Fitting a helical minibinder to a DUF1801 domain

A binder for this site faces a mixed chemical problem. Strands carrying aromatic side chains lie beside flexible loops rich in glycine and serine, so it must cover greasy surface without stranding polar groups. The target is a DUF1801 domain-containing protein from Opitutae.

Target sequence: MPKSATPPTVAEFLASLPADRRATITAVHQAIKKTVPKQKPFVAAGMGLGLIGYGKYRYKSASGREGEWFLIGLAAGKAYYSLHICSGGSEGYSVEKNAKKLGKVKCGRSCINFKKLEDLNLDVAMSLVKQAEKDGGINAVT

Starting binder, 91 residues: MTKKEKVADFRSMLPPERRLAFDIVIDFALKLAKEKGKTSPKGLDKKYKLALRAFKARYEKAGGSLDAFDNEDELENYFFEAMRFFEIYIQ

Structure prediction before any mutation:
């Protein structure tokens, strides 16, 4: 049986989370919605990981391969939460450049990993989300 | 965080049925990362296509099931999503 009939709604996705994860993800989700209200949230499966995506766009990789990606992604793991802000250019990756301002977090190039909501500097994170909408996603076509 | 730590952190977030494919694809992601900038886009695409075939073969040999993916197109998509995710997140 194919498992990809209809993706869950964001509400269904949130309801499916363990209670200890749901409150934090909901709070960040609401902040993102307020910050980029034009970007309709959707549920995606990045590498099989369920997440809430915002700002779907097409990208072209160095090999010339095209695909779809998300500007912003929000995921809950067992050990931490991950906020993906897929923005950057010749001056570097947005998250990486601002890592010291983001709180008690661990950052990759475009992701912010945090264990508790209070560990994340939400105001700074939302400023990066807003700037990413203005700047567009990494490798975006057009 | 080190690359190894970043990979382990992300792996812990994956559904169990996707972890075998992830473990295999990461080996190819590490190898292909070294080729970026050393060849043309067309040359890189050829390397990716060869790596995809090798990935599928290793996945099947390791006992991987297409039931973890709806079909072979979804397995192929997983490979390329992993390549992009590694480039943006891990590397």
């Amino acid at each position: 049986m194919p498992k990809s009939a209809t993706p869950p709604t964001v509400a269904e996705f949130l309801a499916s989370l363990p209670a200890d994860r749901r409150a934090t993800i909901t709070a960040v989700h609401q902040a993102i919605k307020k910050t980029v209200p034009k970007q309709k949230p959707f549920v995606a499966a990045g590498m099989g990981l369920g997440l809430i995506g915002y700002g779907k766009y097409r990208y072209k990789s160095a090999s010339g391969r095209e695909g779809e990606w998300f500007l912003i992604g929000l995921a809950a793991g067992k050990a931490y939460y991950s906020l993906h802000i897929c923005s950057g250019g010749s001056e570097g990756y947005s998250v990486e450049k601002n890592a010291k301002k983001l709180g008690k977090v661990k950052c990759g190039r475009s992701c912010i990993n945090f264990k508790k909501l209070e560990d994340l500097n939400l105001d700074v994170a939302m400023s990066l989300v807003k700037q990413a909408e203005k700047d567009g996603g990494i490798n975006a076509v057009t | 965080m080190t690359k190894k730590e970043k990979v382990a952190d992300f792996r812990s977030m994956l559904p169990p049925e996707r972890r075998l494919a992830f473990d295999i694809v990461i080996d190819f992601a590490l190898k292909l990362a070294k080729e970026k900038g050393k060849t043309s886009p067309k040359g890189l695409d050829k390397k990716y296509k060869l790596a995809l075939r090798a990935f599928k073969a290793r996945y099947e040999k390791a006992g991987g099931s297409l039931d973890a993916f709806d079909n072979e197109d979804e397995l192929e998509n997983y490979f390329f999503e992993a390549m992009r995710f590694f480039e943006i997140y891990i590397q």

Every structure and every change in binding here is predicted, not measured. All substitutions are in the binder. Each mutant is built on and compared with the incumbent, the best design so far, and is discarded unless it takes that place.

Problem: Binder Phe69, in a loop, has no steady target contact, while Glu87 in helix 4 hydrogen-bonds through its backbone to target Arg109. Is p.Phe69Glu + p.Glu87Val predicted to outperform the incumbent?

Solution: No, it underperforms badly, and no reliable bound arrangement emerges. Losing an aromatic group or putting β-branched valine in a helix might unsettle the fold.

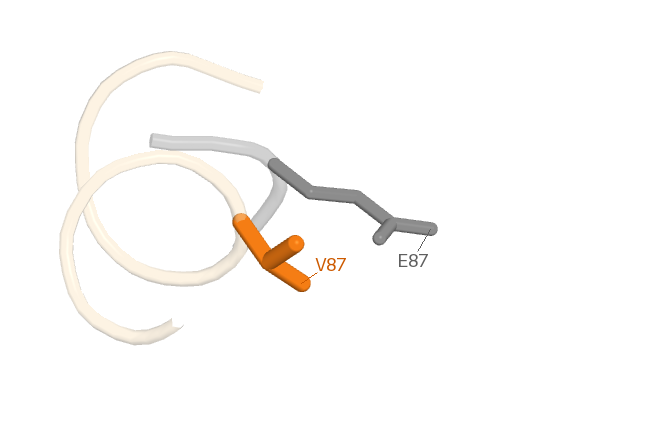
Close-up of p.Glu87Val on the earlier pose, with no target residue near enough to draw; close-ups show old side chains gray, new ones orange and target residues blue. Dashes in these pictures mark polar contacts in a single prediction; the text goes by what most predictions agree on, which may be fewer bonds.

Problem: In binder helix 4, Phe80 rests against target Arg65 and Ala82 against target Met47. What does p.Phe80Trp + p.Ala82Ile do to the predicted strength of the complex?

Solution: It weakens it. Both larger residues keep their partners, but contacts elsewhere, including binder Leu14 with target Met47, disappear. Extra bulk may disturb the fit.

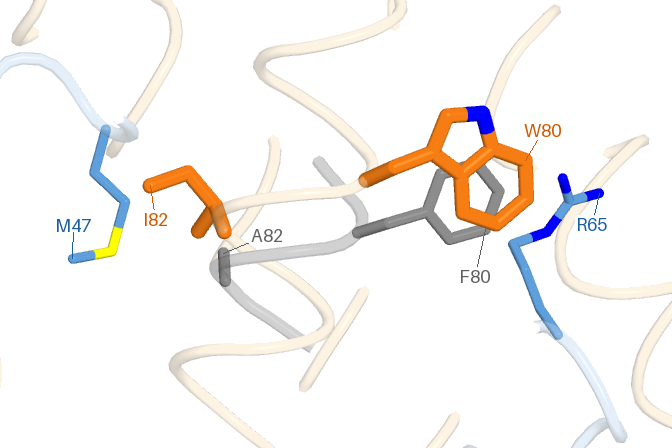
p.Phe80Trp + p.Ala82Ile with target Met47 and Arg65.

Problem: Binder Glu76 in helix 4 has no lasting target contact, and Glu87 has its backbone bond to target Arg109. Does p.Glu76Asp + p.Glu87Gln leave predicted affinity intact?

Solution: No, it drops sharply, with no dependable placement on the target. The contacts do not explain why such conservative substitutions cost so much.

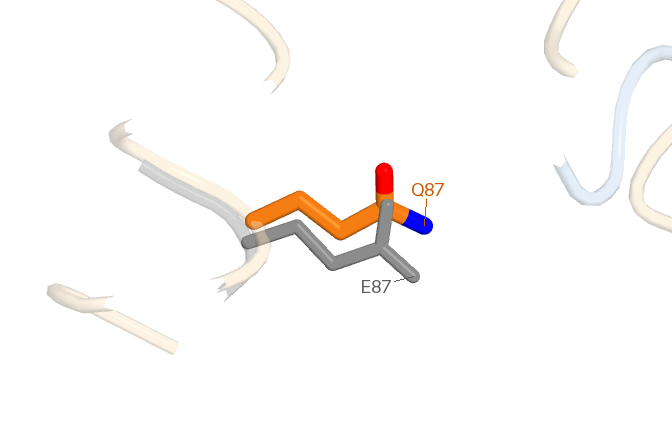
p.Glu87Gln on the earlier pose, with no target residue in drawing range.

Problem: Binder Arg84 in helix 4 lies against target Tyr59 and Trp69 and hydrogen-bonds to target Tyr57, Asn139 and the Ile138 backbone. Weaker or stronger in prediction: the binder with p.Arg84Asn?

Solution: Much weaker, with no convincing docked structure. Asparagine probably lacks the reach and the broad, charged guanidinium group that let arginine cover aromatic rings while donating several hydrogen bonds.

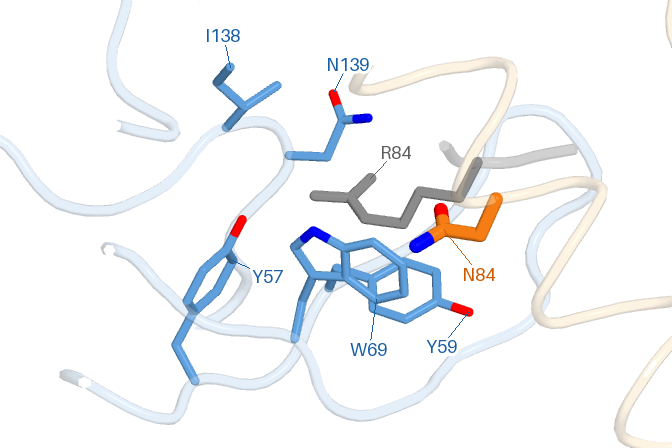
p.Arg84Asn with target Tyr57, Tyr59, Trp69, Ile138 and Asn139.

Problem: Near the end of binder helix 4, Glu87 bonds to target Arg109 by its backbone and Tyr89 leans on target His84. Which way does p.Glu87Ile + p.Tyr89Gln shift predicted affinity?

Solution: Steeply downward, leaving the binding mode uncertain. All three mutants replacing Glu87 fare this way, suggesting that glutamate matters, but each carries a second substitution.

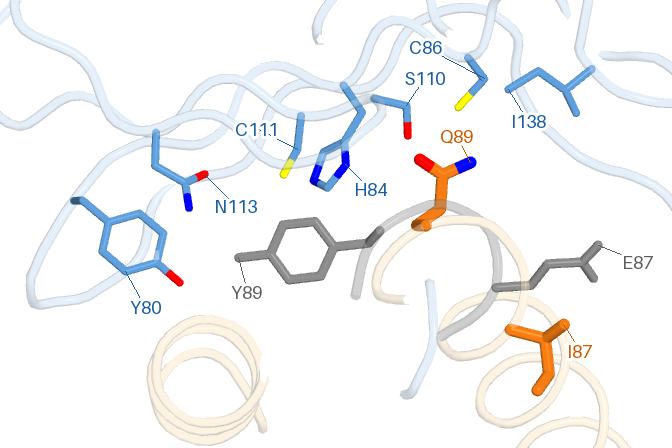
p.Glu87Ile + p.Tyr89Gln on the earlier pose, with target His84, Ser110 and Cys111 among the neighbors.

Problem: Binder Tyr89 contacts target His84, on a strand. Would the mutant with p.Tyr89Met alone be expected to bind less well than the incumbent?

Solution: No, better binding is predicted, and this mutant becomes the incumbent. Methionine keeps target His84 and adds Trp69 and Cys111, probably because a flexible, nonpolar chain fits among them better than a rigid ring. Binder Tyr78 also gains a hydrogen bond to the target Met47 backbone.

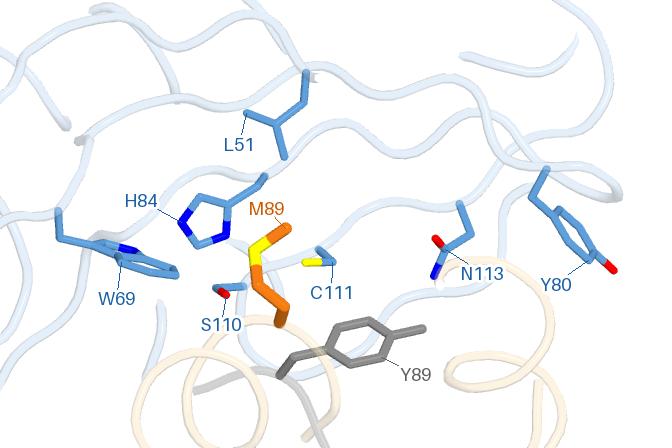
p.Tyr89Met with target Trp69, His84 and Cys111 among the neighbors.

Problem: Binder Arg18 in helix 2 only grazes target Met47 and Gly48. Is p.Arg18Glu predicted to outperform the incumbent?

Solution: No, it underperforms. Glutamate hydrogen-bonds to the target Gly48 backbone, but binder Tyr78 and Glu81 lose their bonds to the target Met47 backbone. The charge reversal may disturb the hold on this loop.

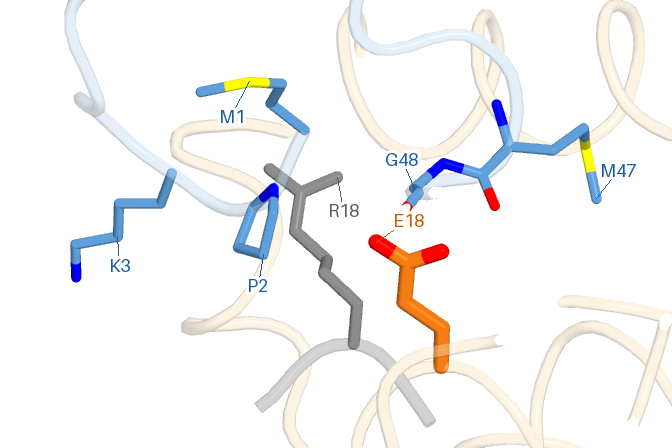
p.Arg18Glu with target Met47, Gly48 and N-terminal residues.

Problem: Binder Asp9 in helix 1 nestles against the target loop from Gly77 to Tyr80, hydrogen-bonding to its backbone, and the binder's loop residue Lys36 touches target Ala62. What does p.Asp9Gly + p.Lys36Phe do to the modelled strength of the complex?

Solution: It weakens it. Glycine retains only a backbone bond to target Tyr80, and phenylalanine finds no steady partner. Either loss could be responsible.

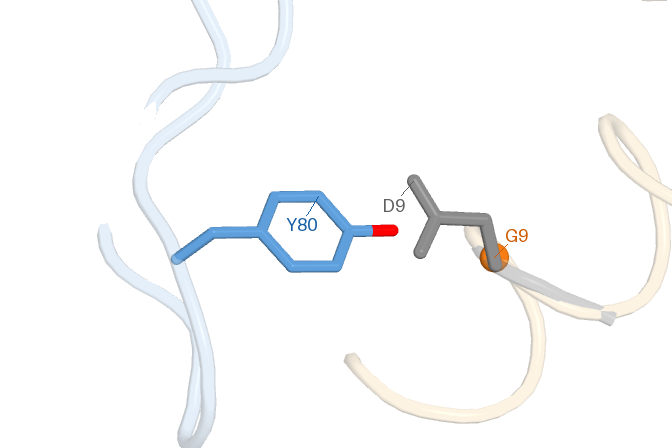
p.Asp9Gly with target Tyr80.

Problem: Binder Asp45 in helix 3 brushes target Ser63, while Glu81 in helix 4 touches target Met47 and hydrogen-bonds to its backbone. Does p.Asp45Ser + p.Glu81Asp leave predicted affinity intact?

Solution: No, it drops. Serine settles against target Ser63, and aspartate touches target Met47 and Trp69 without the hydrogen bond. Being one carbon shorter, it may not reach, though its effect is not isolated.

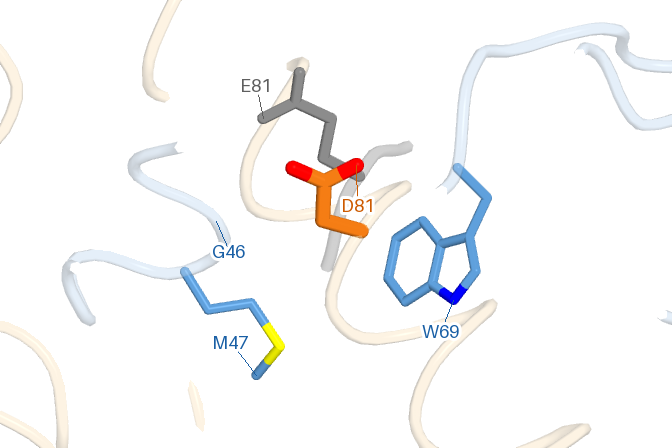
p.Glu81Asp with target Gly46, Met47 and Trp69.

Problem: Binder Ser12 in helix 1 touches target Lys78 and hydrogen-bonds to its backbone. Weaker or stronger in prediction: the binder with p.Ser12Asp?

Solution: Neither, and the incumbent stays. Aspartate makes no steady target contact, so the serine's bond appears dispensable, and an acid near a lysine does not guarantee a salt bridge.

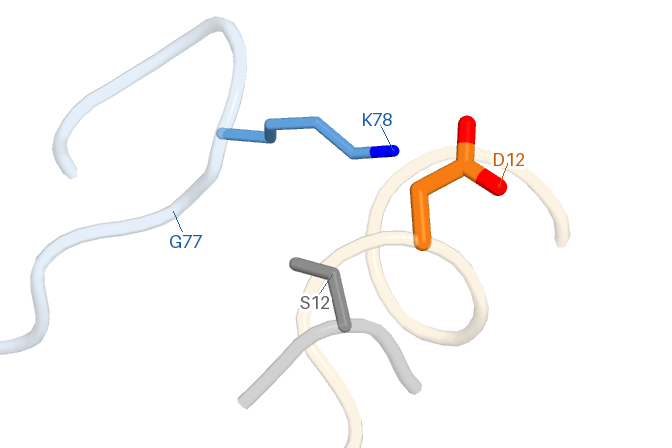
p.Ser12Asp with target Gly77 and Lys78.

Problem: Binder Leu14, in the loop after helix 1, lies against target Gly48 and Leu49, and Arg18 skims target Met47 and Gly48. Which way does p.Leu14Phe + p.Arg18Leu shift predicted affinity?

Solution: Downward. Phenylalanine adds target Met47, and leucine touches target Pro2, but binder Tyr78 and Glu81 lose contacts with target Met47. As with p.Arg18Glu, removing arginine may loosen the hold there.

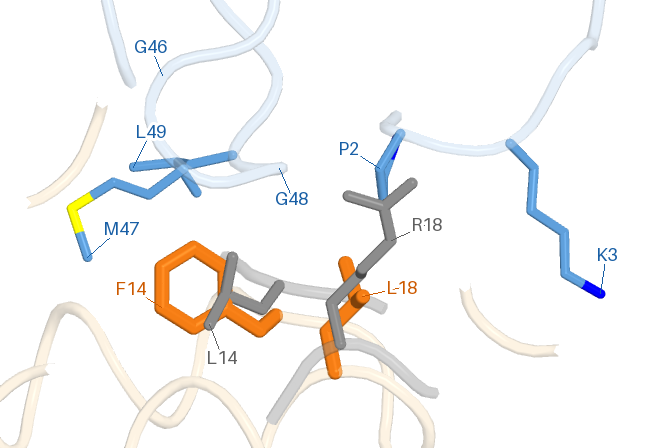
p.Leu14Phe + p.Arg18Leu with target Pro2, Met47, Gly48 and Leu49.

Problem: Binder Leu44 in helix 3 covers target Ala62 and Ser63, and Glu76 lightly touches target Arg65. Would the mutant with p.Leu44Ala + p.Glu76Gly be expected to bind less well than the incumbent?

Solution: Yes, much weaker binding is predicted. Alanine scarcely reaches target Ser63, and glycine has no steady contact. Lost packing and a less stable helix 4 may both contribute.

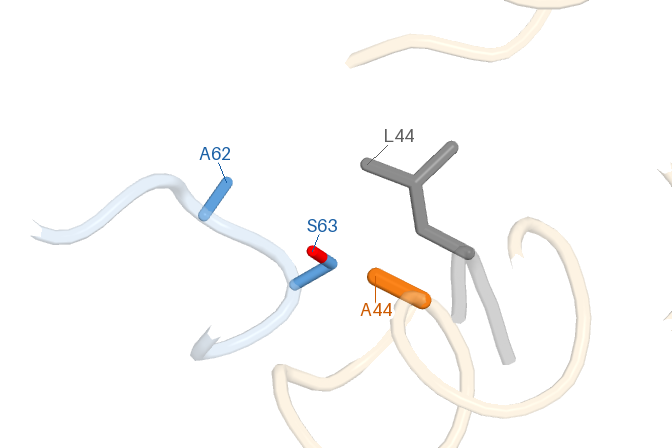
p.Leu44Ala with target Ala62 and Ser63.

Problem: Binder Ser12 still bonds to the target Lys78 backbone. Is p.Ser12Leu predicted to outperform the incumbent?

Solution: No, it underperforms. Leucine hardly touches target Lys78, and binder Met89 loses target Cys111. Since aspartate also gives up the bond without penalty, the likelier trouble is greasy bulk at a polar edge.

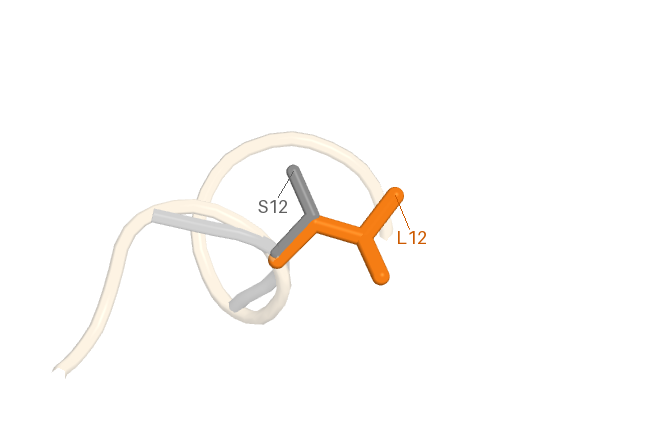
p.Ser12Leu, with no target residue near enough to draw.

Problem: Binder Leu14 touches target Gly48 and Leu49, and the terminal Gln91 lies against target Arg109, sharing a backbone hydrogen bond. What does p.Leu14Phe + p.Gln91Arg do to the predicted strength of the complex?

Solution: It strengthens it greatly, making this the incumbent. Phenylalanine spans target Met47 and Leu49, while Arg91 only brushes target Arg109. Binder Met13 gains a backbone bond to target Lys78, and binder Glu76 a salt bridge to target Arg65, although binder Tyr78 loses its hydrogen bond. The ring may cover the greasy loop better, here with Arg18 retained, but neither substitution is tested alone.

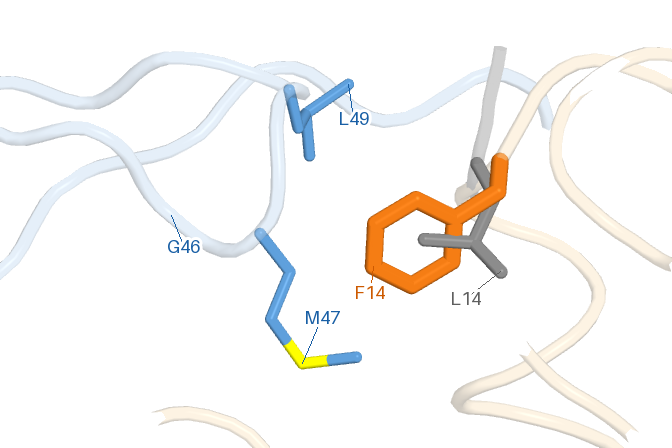
p.Leu14Phe with target Gly46, Met47 and Leu49.

Problem: Binder Ser12 now just skims target Lys78, Ala79 and Tyr80, and Tyr78 in helix 4 presses on target Met47. Does p.Ser12Asp + p.Tyr78Phe leave predicted affinity intact?

Solution: No, it drops sharply. Aspartate touches target Lys78 and phenylalanine keeps target Met47, but binder Phe10 loses that methionine and binder Met13 its backbone bond. Since p.Ser12Asp is neutral in the earlier background, suspicion falls on the missing hydroxyl, although it makes no target hydrogen bond in this incumbent.

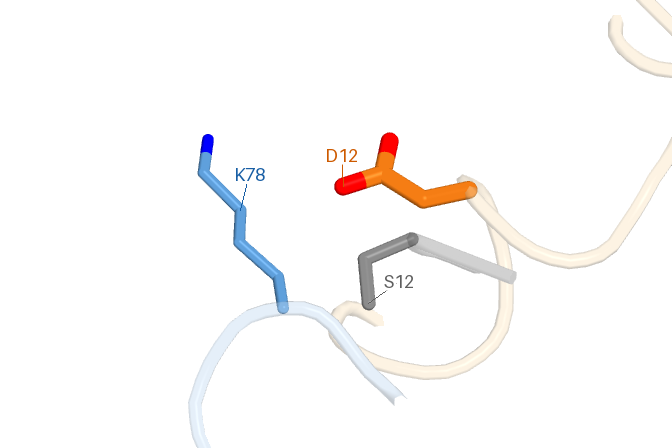
p.Ser12Asp with target Lys78.

Problem: Binder Glu81 touches target Met47 and hydrogen-bonds to the backbone of target Gly46 and Met47. Weaker or stronger in prediction: the binder with p.Glu81Phe?

Solution: Much weaker. The ring reaches target Met47, Leu49, Trp69 and Phe70, but cannot replace the hydrogen bonds, and binder Phe10 and Phe14 lose target Met47. As with aspartate, new packing apparently fails to compensate for an unsatisfied backbone.

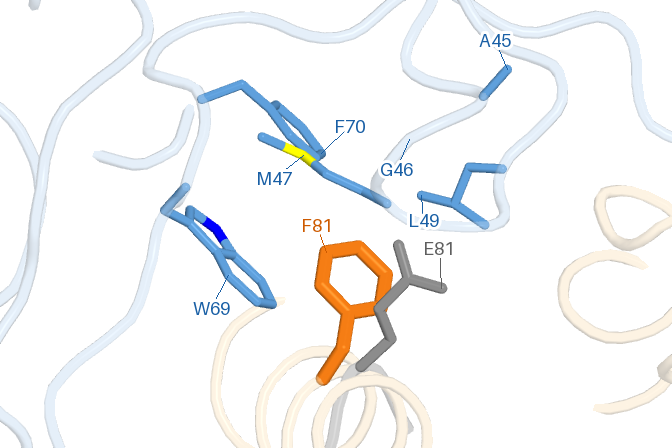
p.Glu81Phe with target Gly46, Met47, Leu49, Trp69 and Phe70.

Problem: Binder Lys6 in helix 1 rests on target Gly108, and Tyr78 on target Met47. Which way does p.Lys6Arg + p.Tyr78Phe shift predicted affinity?

Solution: Far downward. Arginine adds a hydrogen bond to the target Cys107 backbone and phenylalanine stays on target Met47, yet binder Phe10 again loses that methionine and binder Met13 its backbone bond. The repeat points toward p.Tyr78Phe without isolating it.

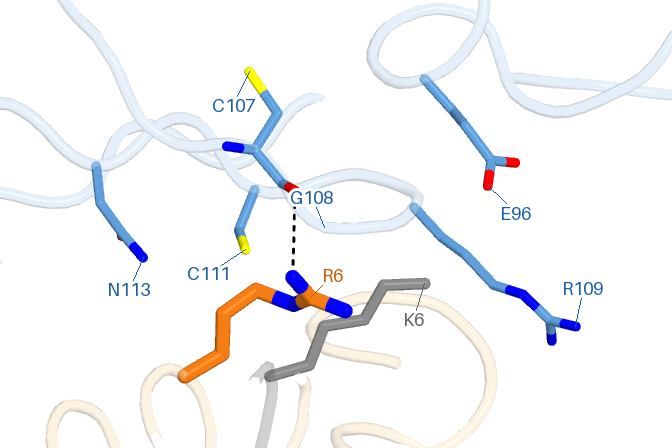
p.Lys6Arg with target Cys107, Gly108 and Arg109 among the neighbors.

The best design carries p.Leu14Phe + p.Tyr89Met + p.Gln91Arg. It is predicted to bind far better than the starting binder, with a confidently modelled interface.

Final sequence: MTKKEKVADFRSMFPPERRLAFDIVIDFALKLAKEKGKTSPKGLDKKYKLALRAFKARYEKAGGSLDAFDNEDELENYFFEAMRFFEIMIR

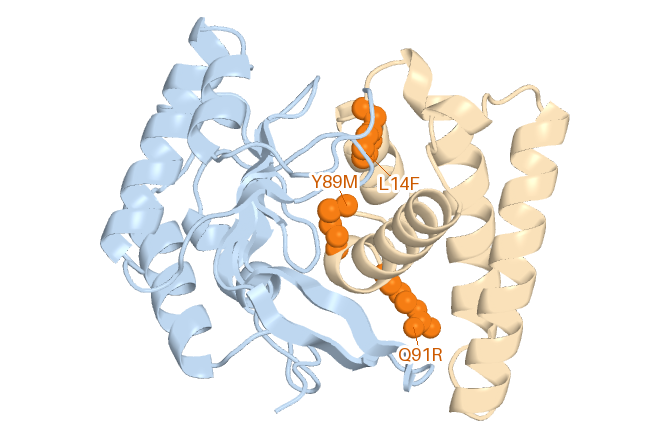
The final complex, with the target pale blue, the binder pale orange and side chains that differ from the start as orange spheres.

The predictions favor a binder that surrounds target Met47 with nonpolar surface, supplied by Phe10, Phe14, Tyr78, Ala82 and Phe85, while Glu81 satisfies that loop's backbone. Binder position 84 calls for arginine among the target's aromatic side chains. Binder Ile88 covers target Trp69, and flexible methionine suits position 89 beside target Cys111. At the edges, the predictions favor a small polar residue at binder position 12 and, less certainly, keeping Asp9, Arg18, Leu44, Glu76, Glu87 and the Tyr78 hydroxyl. They argue against shortening Arg84, adding bulk at binder positions 80 and 82 together, and trading the hydrogen bonds of Glu81 for extra hydrophobic contact.